A surface that mixes nonpolar and charged side chains poses a chemical problem: covering hydrocarbon is usually favorable, but taking water away from a charge is costly unless it finds a partner. The site on this target, an ATP:cob(I)alamin adenosyltransferase from Pseudomonadota, presented such a mixture to a nanobody. All structures and changes in binding described here were computed, and none was checked by experiment.

Target sequence: MHIDTRQFPLVWMSASGASNWESEFNKLLLQGERFVLLTREIPARDKESDNASRKQLALWLKVNRDQLKHVCAGSIVVVGSQAIALPLQAVLGPLSKAFGYPIRAVAERHLDAEISSLLKRRLD

Starting nanobody: QLQLVESGGGLVQAGGSLRLSCTASGSANLLGWFRQGPGKEREFVAVILTAFGRIYYVDSVKGRFTISRDNAKNTLYLQMNSLKSEDTAVYYCAAIRVDPGLTYYWGKGTRVTVSS

Here is the predicted structure of the unmutated complex.
């Protein structure tokens, strides 16, 4: 698990890389500036995405939910086609309500528009 | 860990039918079929959202393919009728678990070849 903040306020998460992601996320919470969480799933394979790091991330997100409401403008998962994004929205809606920020699935071609929408909503 | 085992692929003439099966070892928020044709990227075919039973198809298979599920056997089916040569692909069973992130689980795939 790795997070990449070089394009802040866009915060990319990936299933591979360094294992100090929890420290990096805690730094983001302490900074207090709003960001968008981004993940990219490659649907071709992945037994390795099943490791303990994924479970640790899910637990961290649940524990830090109240702090995330204040800094996370939204979460986007980039999917391979818009046709899969529509079915996913029905599953993501209840989660978005539980966490208190938007959780969206979009295809790559719609990503810039969705990022802009999430960041603009915060200003309103 | 979620394991997916597909079966039912094979060679069939255009206009024919095949039924694919997929047995899952656990639960997921979305179960479905994806396919990868020669020289193409993997694409969506059909999915069931397990909480509400809502079903979605890609337009090219509507009216020809039917997805269904047997909850007691934890088995997903794809009935493929009126097959065309463009349906030739490796078909993958897929499961998606939604935790604040997404986790995709893929089967090994089953090959479907439609001869003209």
């Amino acid at each position: 698990m790795h997070i990449d903040t070089r394009q802040f306020p866009l915060v990319w998460m990936s299933a591979s890389g360094a294992s100090n992601w929890e420290s990096e996320f805690n730094k983001l919470l302490l900074q207090g500036e709003r960001f968008v969480l981004l993940t990219r799933e490659i649907p071709a394979r992945d037994k390795e995405s099943d490791n303990a790091s994924r479970k640790q991330l899910a637990l961290w997100l649940k524990v830090n939910r109240d702090q995330l409401k204040h800094v996370c403008a939204g979460s986007i998962v980039v999917v391979g086609s818009q046709a899969i994004a529509l079915p996913l929205q029905a599953v993501l809606g209840p989660l978005s309500k539980a966490f208190g920020y938007p959780i969206r699935a979009v295809a790559e071609r719609h990503l810039d528009a969705e990022i802009s929408s999430l960041l603009k909503r915060r200003l309103d | 860990q979620l394991q997916l085992v597909e079966s039912g692929g094979g060679l069939v003439q255009a206009g024919g039918s095949l039924r694919l099966s997929c047995t899952a070892s656990g639960s997921a928020n979305l179960l479905g079929w994806f396919r990868q044709g020669p020289g193409k990227e993997r694409e969506f075919v059909a999915v069931i959202l397990t909480a509400f039973g809502r079903i979605y198809y890609v337009d090219s298979v509507k009216g020809r393919f039917t997805i269904s599920r047997d909850n007691a056997k934890n088995t997903l089916y794809l009935q493929m009728n009126s097959l065309k040569s463009e349906d030739t692909a490796v078909y993958y069973c897929a499961a998606i678990r939604v935790d604040p992130g997404l986790t995709y689980y893929w089967g090994k795939g089953t090959r479907v070849t439609v001869s003209s």

Each mutant was made from the best design so far, the parent sequence, and compared with it. All mutations were in the nanobody, and numbering runs sequentially along each chain rather than following an antibody scheme.

## Mutant 1: Leu102Arg

Leu102Arg, in the CDR3 loop, was predicted to weaken binding. It replaced a hydrocarbon side chain with a long, positively charged one. Neither the starting nanobody nor the mutant could be placed reliably on the target, so no particular contact could be blamed.

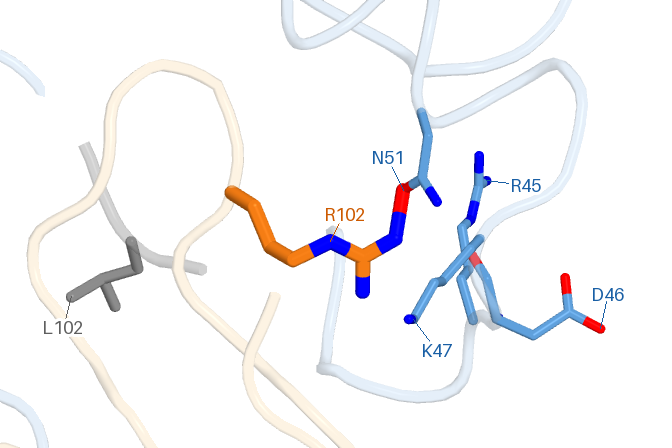
Leu102Arg near target Arg45, Asp46 and Lys47, with the old binder laid onto the new pose, the old side chain gray, the new one orange and target residues blue. Each close-up shows one of several predicted models, with close polar atoms joined by dashes; the text follows the consensus of the predictions, so the two can differ.

## Mutant 2: Leu30Trp

With Leu30Trp in CDR1, predicted affinity fell. Tryptophan offers more nonpolar surface but needs more room, and the binding geometry was too uncertain to show whether its bulk was responsible.

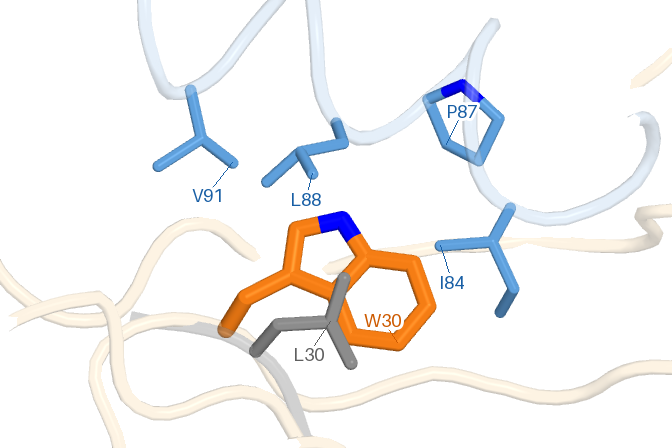
Leu30Trp with target Ile84, Pro87, Leu88 and Val91.

## Mutant 3: Asp99Glu

Asp99Glu left predicted binding essentially unchanged. This CDR3 side chain kept its negative charge and grew by a methylene group. The pose remained unresolved, and the parent sequence was retained.

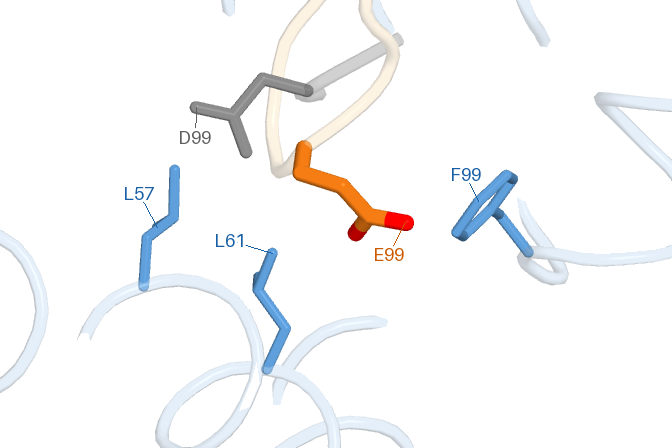
Asp99Glu near target Leu57, Leu61 and Phe99, with the old binder overlaid on the new pose.

## Mutant 4: Ile96Gln and Tyr105Phe

Ile96Gln and Tyr105Phe together made the nanobody less likely to bind, by the model. One end of CDR3 became more polar while the other lost a hydroxyl. Their effects could not be separated, and there was no dependable structure to interpret.

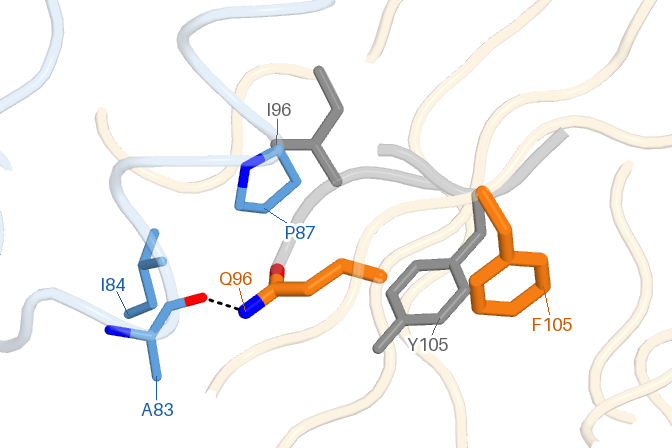
Ile96Gln and Tyr105Phe with target Ala83, Ile84 and Pro87, the old binder overlaid on the new pose.

## Mutant 5: Leu49Trp

The CDR2 mutant Leu49Trp was predicted to bind worse. A broad, rigid indole replaced a smaller aliphatic group, although what either faced on the target was unclear.

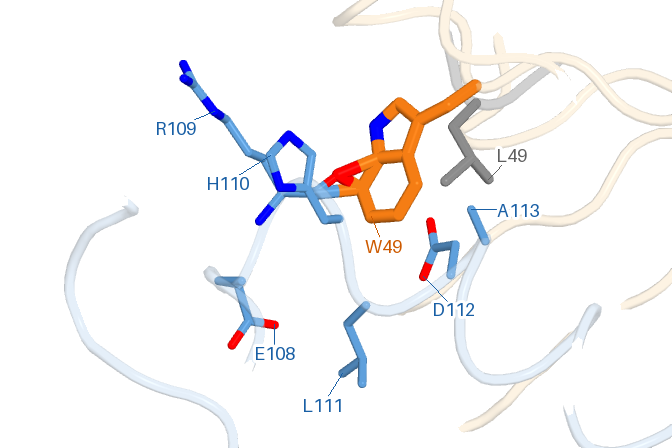
Leu49Trp beside target residues Glu108 to Ala113, with the old binder overlaid on the new pose.

## Mutant 6: Asp99Glu and Leu102Lys

Predicted affinity fell when Asp99Glu was paired with Leu102Lys. No trustworthy pose emerged, but Asp99Glu alone had been neutral, so suspicion fell on the lysine. Like arginine earlier, it put a positive charge in place of leucine.

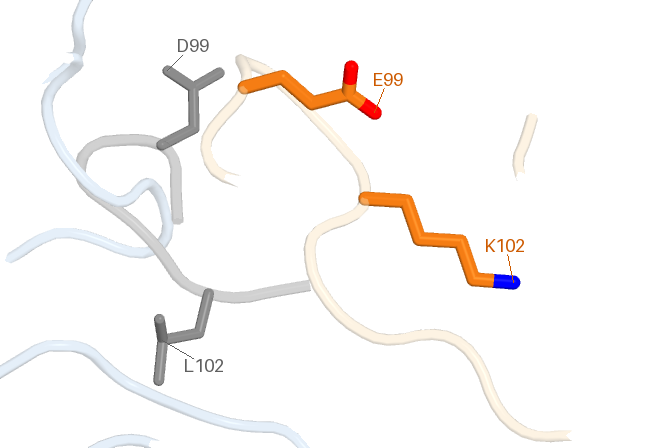
Asp99Glu and Leu102Lys, with the old binder overlaid on the new pose and no target residue close enough to draw.

## Mutant 7: Tyr56Arg

Tyr56Arg, at the far edge of CDR2, was predicted to weaken binding. An aromatic ring gave way to a flexible cation, but the nanobody's placement was too doubtful to explain the loss.

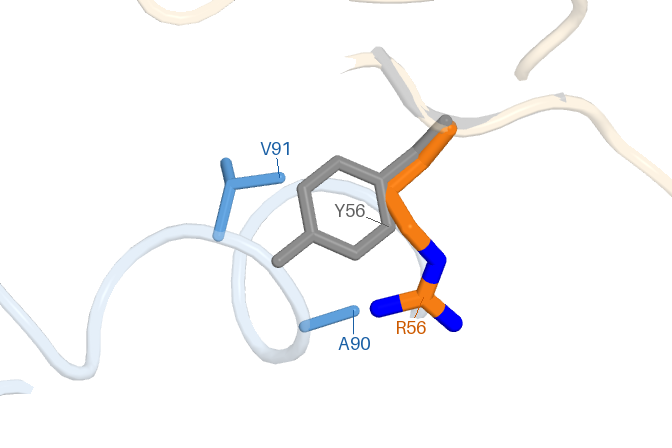
Tyr56Arg near target Ala90 and Val91, with the old binder overlaid on the new pose.

## Mutant 8: Asn29Trp

By the model, Asn29Trp was less likely to bind. Exchanging a small polar amide in CDR1 for a large aromatic group still left the nanobody without a well-defined position.

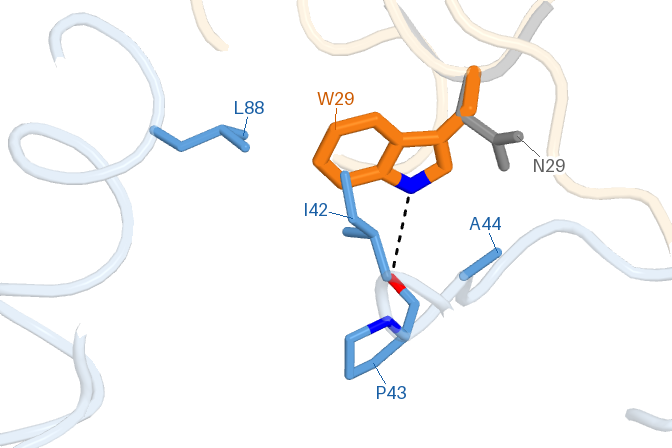
Asn29Trp near target Ile42, Pro43, Ala44 and Leu88, with the old binder overlaid on the new pose.

## Mutant 9: Leu49Tyr

Leu49Tyr lowered predicted affinity. Tryptophan had done the same, suggesting that large rings suited this position poorly, though no reliable contacts were available to support the idea. The starting nanobody remained the parent sequence.

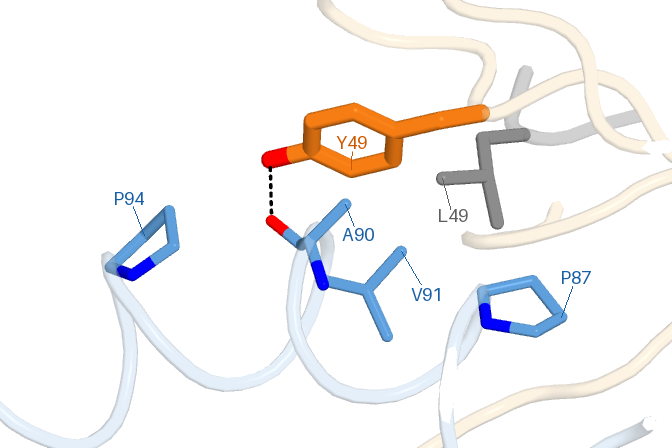
Leu49Tyr with target Pro87, Ala90, Val91 and Pro94.

## Mutant 10: Leu30Ile and Gly101Phe

Leu30Ile and Gly101Phe together were predicted to strengthen binding greatly, and both entered the parent sequence. The nanobody now had a well-defined pose. Its Ile30 rested against Leu88 and Val91 on a target helix, while its Phe101 met target Met13, Thr39 and Leu57.

Glycine has no side chain to bury, so the phenyl ring plausibly supplied a hydrophobic anchor while restricting the loop's flexibility. Isoleucine, which branches closer to the backbone than leucine, may also have fitted the helix better. Neither mutation was tested alone, so the credit belonged to the pair.

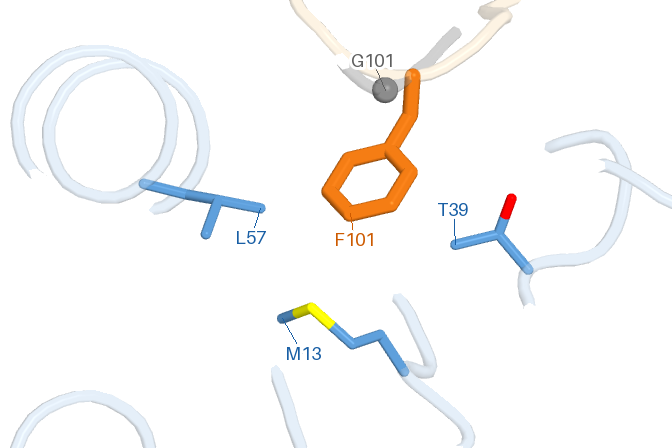
Gly101Phe with target Met13, Thr39 and Leu57.

## Mutant 11: Leu49Asp

The modelled interface deteriorated with Leu49Asp. Leucine had lain against target Pro87 and Val91, whereas aspartate made no lasting contact, probably because that nonpolar patch offered a carboxylate nothing in exchange for its water. Elsewhere, nanobody Phe44 gained contact with target Pro87, and nanobody Tyr56 lost target Leu86.

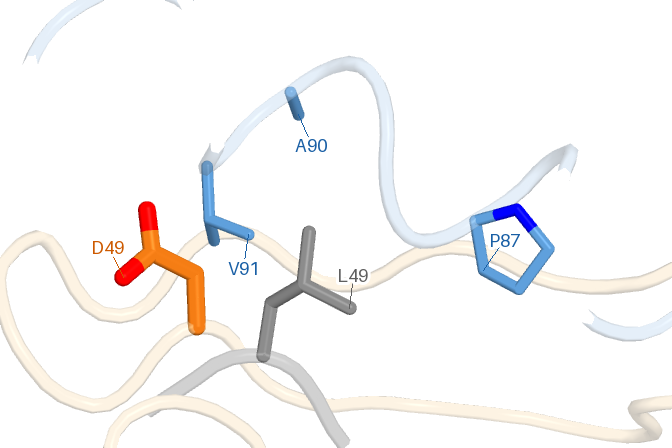
Leu49Asp with target Pro87, Ala90 and Val91.

## Mutant 12: Val47Asn and Pro100Leu

The mutant carrying Val47Asn and Pro100Leu was predicted to bind worse. Val47, just before CDR2, had touched target Pro87, and asparagine found no steady partner. In CDR3, proline had touched target Ala58 and Leu61, while leucine reached Met13, Leu57 and Leu61 and made a backbone hydrogen bond to Thr39.

Nanobody Phe44, Tyr56 and Phe101 also lost their respective contacts with target Ile84, Leu86 and Leu57. The lost packing may have outweighed the gains, but either mutation could have been responsible.

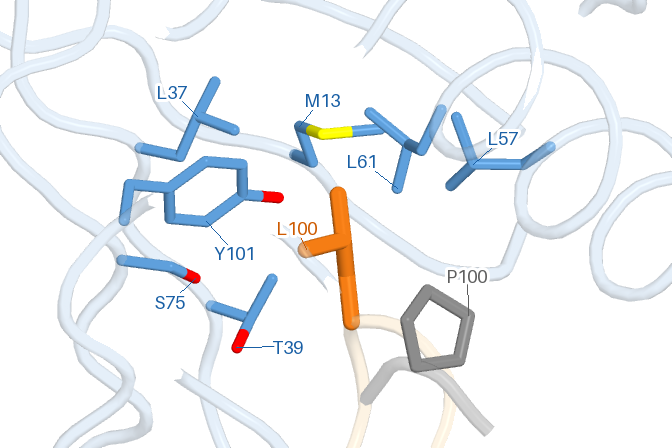
Pro100Leu with target residues including Met13, Thr39, Leu57 and Leu61.

## Mutant 13: Leu102Tyr

Predicted affinity fell sharply with Leu102Tyr. Tyrosine kept leucine's contacts with target Val77 and Leu88 and added a hydrogen bond between its backbone and that of target Ile42, so the contacts did not explain the drop. Taken with the arginine and lysine mutants, the result suggested a preference for a compact, wholly nonpolar side chain.

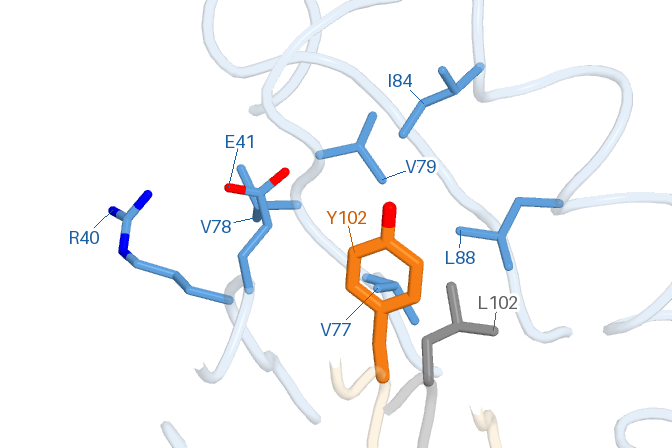
Leu102Tyr with target residues including Glu41, Val77, Val79 and Leu88.

## Mutant 14: Leu49Ile

The modelled interface improved with Leu49Ile, which was carried forward. Isoleucine retained leucine's contacts with target Pro87 and Val91 and also reached Ala90. Because the two residues are isomers, shape was the likely cause: a shifted methyl branch may have suited the helix, without the bulk or charge of the earlier replacements.

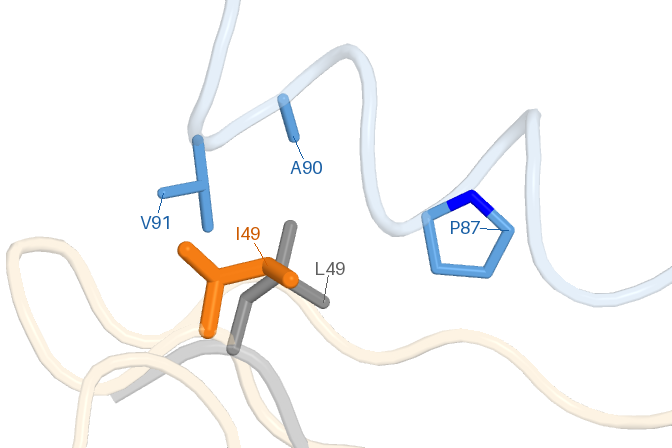
Leu49Ile with target Pro87, Ala90 and Val91.

## Mutant 15: Pro100Arg

Pro100Arg was predicted to weaken binding. In this parent sequence, proline sat against target Arg54, Leu57 and Leu61. Arginine kept the leucines and reached target Phe99 and Tyr101, hydrogen bonding to the latter, but lost Arg54. The new contacts may not have repaid the loss of proline's rigidity or the cost of putting a charge among nonpolar groups.

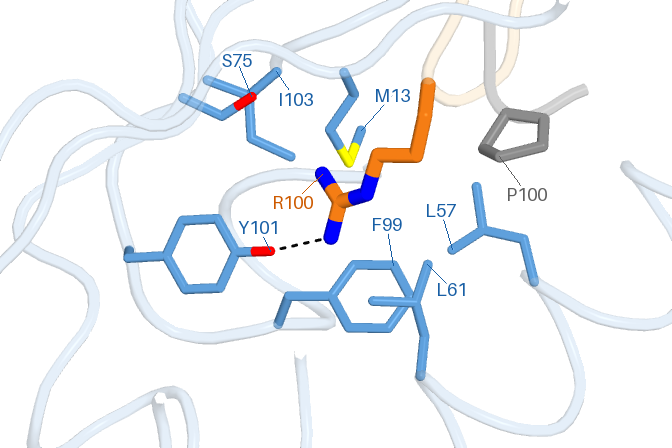
Pro100Arg with target residues including Leu57, Leu61, Phe99 and Tyr101.

## Mutant 16: Tyr104Val

With Tyr104Val, late in CDR3, predicted affinity rose, and the mutant became the parent sequence. Tyrosine had packed against and hydrogen bonded to target Glu41, and its backbone had bonded to those of target Ile42 and Ala44. Valine kept only the packing against Glu41, so the local contacts did not explain the gain.

Further away, nanobody Phe34 gained target Ala83 and Pro87, and nanobody Trp106 gained Ile84. Meanwhile, nanobody Phe44 lost target Ala83 and Ile84, and nanobody Ile49 lost Pro87. The smaller residue may have let the framework settle more favorably against this helix.

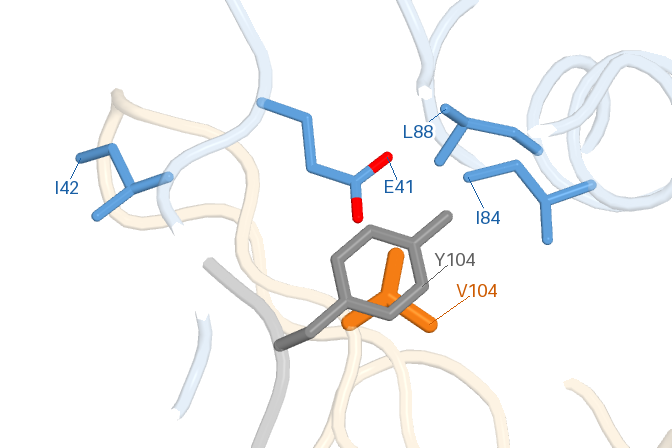
Tyr104Val with target Glu41, Ile42, Ile84 and Leu88.

## Mutant 17: Pro100Asp

Pro100Asp made the nanobody far less likely to bind, by the model. Proline had nestled among target Arg54, Leu57, Ala58 and Leu61, and the mutant could no longer be placed with confidence. Despite the nearby arginine, a negative charge did not help. Every replacement tried here was consistent with a need for proline's compact, rigid, nonpolar ring.

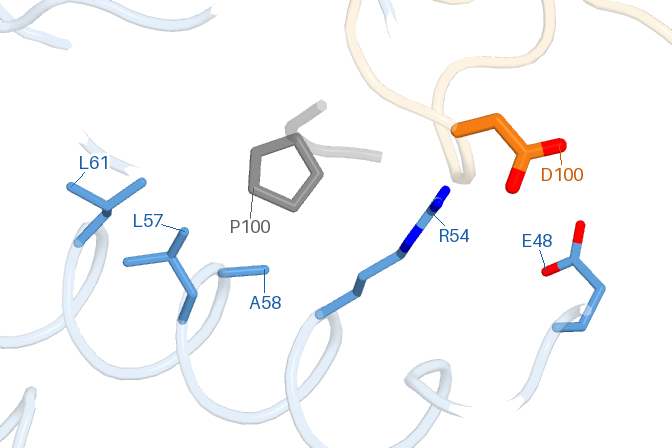
Pro100Asp laid onto the earlier design's pose, with target Glu48, Arg54, Leu57, Ala58 and Leu61.

## Mutant 18: Asp99Glu and Tyr105Arg

Combining Asp99Glu with Tyr105Arg lowered predicted affinity. Aspartate had formed a salt bridge with target Arg54, whereas glutamate only grazed Arg54, Leu57 and Leu61. Tyrosine had rested on target Ala44 and hydrogen bonded to Glu48, while arginine lay against Ile42 instead.

The nanobody also moved. Its Ile30 traded target Leu88 for Leu95, its Phe34 traded Ala83 and Pro87 for Leu88, and its own Glu41 met target Ser81. Losing the polar pairings plausibly hurt, but neither mutation could be singled out, since Asp99Glu had been neutral only in an earlier, poorly placed parent sequence.

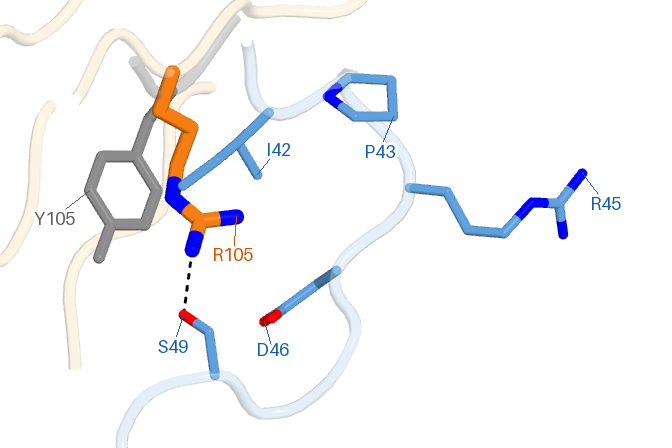
Tyr105Arg near target Ile42, Pro43, Arg45 and Asp46, with the old binder overlaid on the new pose.

## Mutant 19: Val98Ile

The CDR3 mutant Val98Ile was predicted to bind much worse. Valine had only brushed target Leu88 and Val91. Isoleucine engaged target Leu95 and Phe99 in a shifted pose, and nanobody Ile49 gained contact with target Val91. These added contacts did not account for the loss, though the extra carbon may have pushed the nanobody out of a better overall fit.

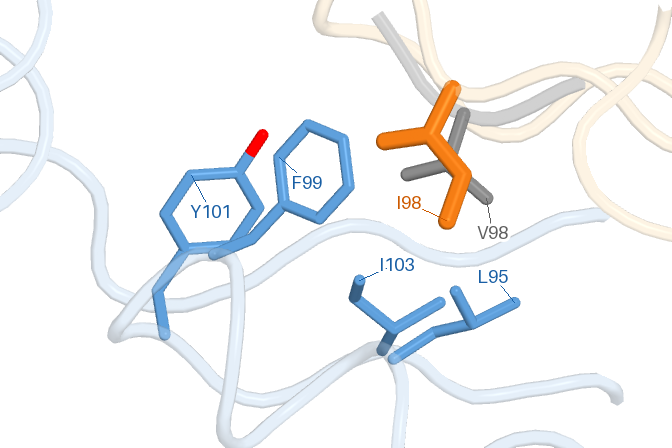
Val98Ile near target Leu95, Phe99, Tyr101 and Ile103, with the old binder overlaid on the new pose.

## What the predictions favored

The best design was mutant 16, carrying Leu30Ile, Leu49Ile, Gly101Phe and Tyr104Val. It had a confidently modelled interface and was predicted to bind far better than the starting nanobody.

Final sequence: QLQLVESGGGLVQAGGSLRLSCTASGSANILGWFRQGPGKEREFVAVIITAFGRIYYVDSVKGRFTISRDNAKNTLYLQMNSLKSEDTAVYYCAAIRVDPFLTVYWGKGTRVTVSS

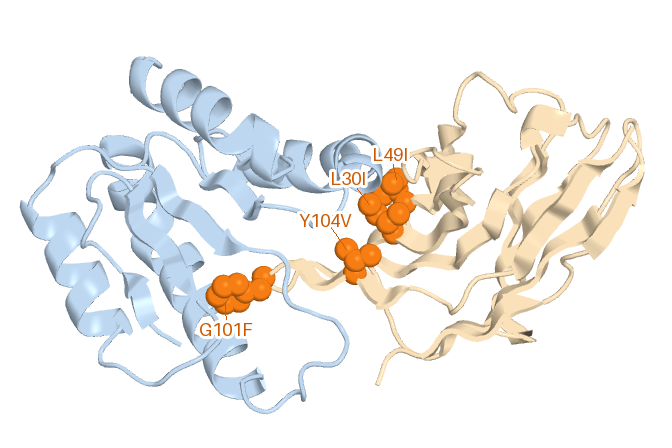
The final complex, with the target pale blue, the nanobody pale orange and side chains that differ from the start as orange spheres.

The predictions favored a nonpolar core in CDR3. Nanobody Pro100 lay against the target helix running from Arg54 to Leu61, aromatic Phe101 sat among target residues including Met13, Thr39, Ile42 and Leu57, and Leu102 covered target Val77 and Leu88 while pairing its backbone with Ile42. Valine was preferred to tyrosine at position 104. Polar contacts flanked this core, with nanobody Asp99 bridging to target Arg54 and nanobody Tyr105 bonding to target Glu48, though their separate contributions were not established.

Along the target helix from Ala83 to Val91, the predictions favored medium-sized aliphatic side chains: isoleucine at nanobody position 49 and, on evidence from paired mutations, isoleucine at 30 and valine at 47. The nanobody's Phe34, Phe44 and Trp106 added aromatic packing.

They disfavored large rings at nanobody positions 29, 30, 49 and 102, charges at 49, 100 and 102, arginine at 56, and even the small step from valine to isoleucine at 98. Extra contacts alone were a poor guide. In the models, this target preferred closely fitted nonpolar side chains on its hydrophobic patches, with polar groups kept where they had a partner.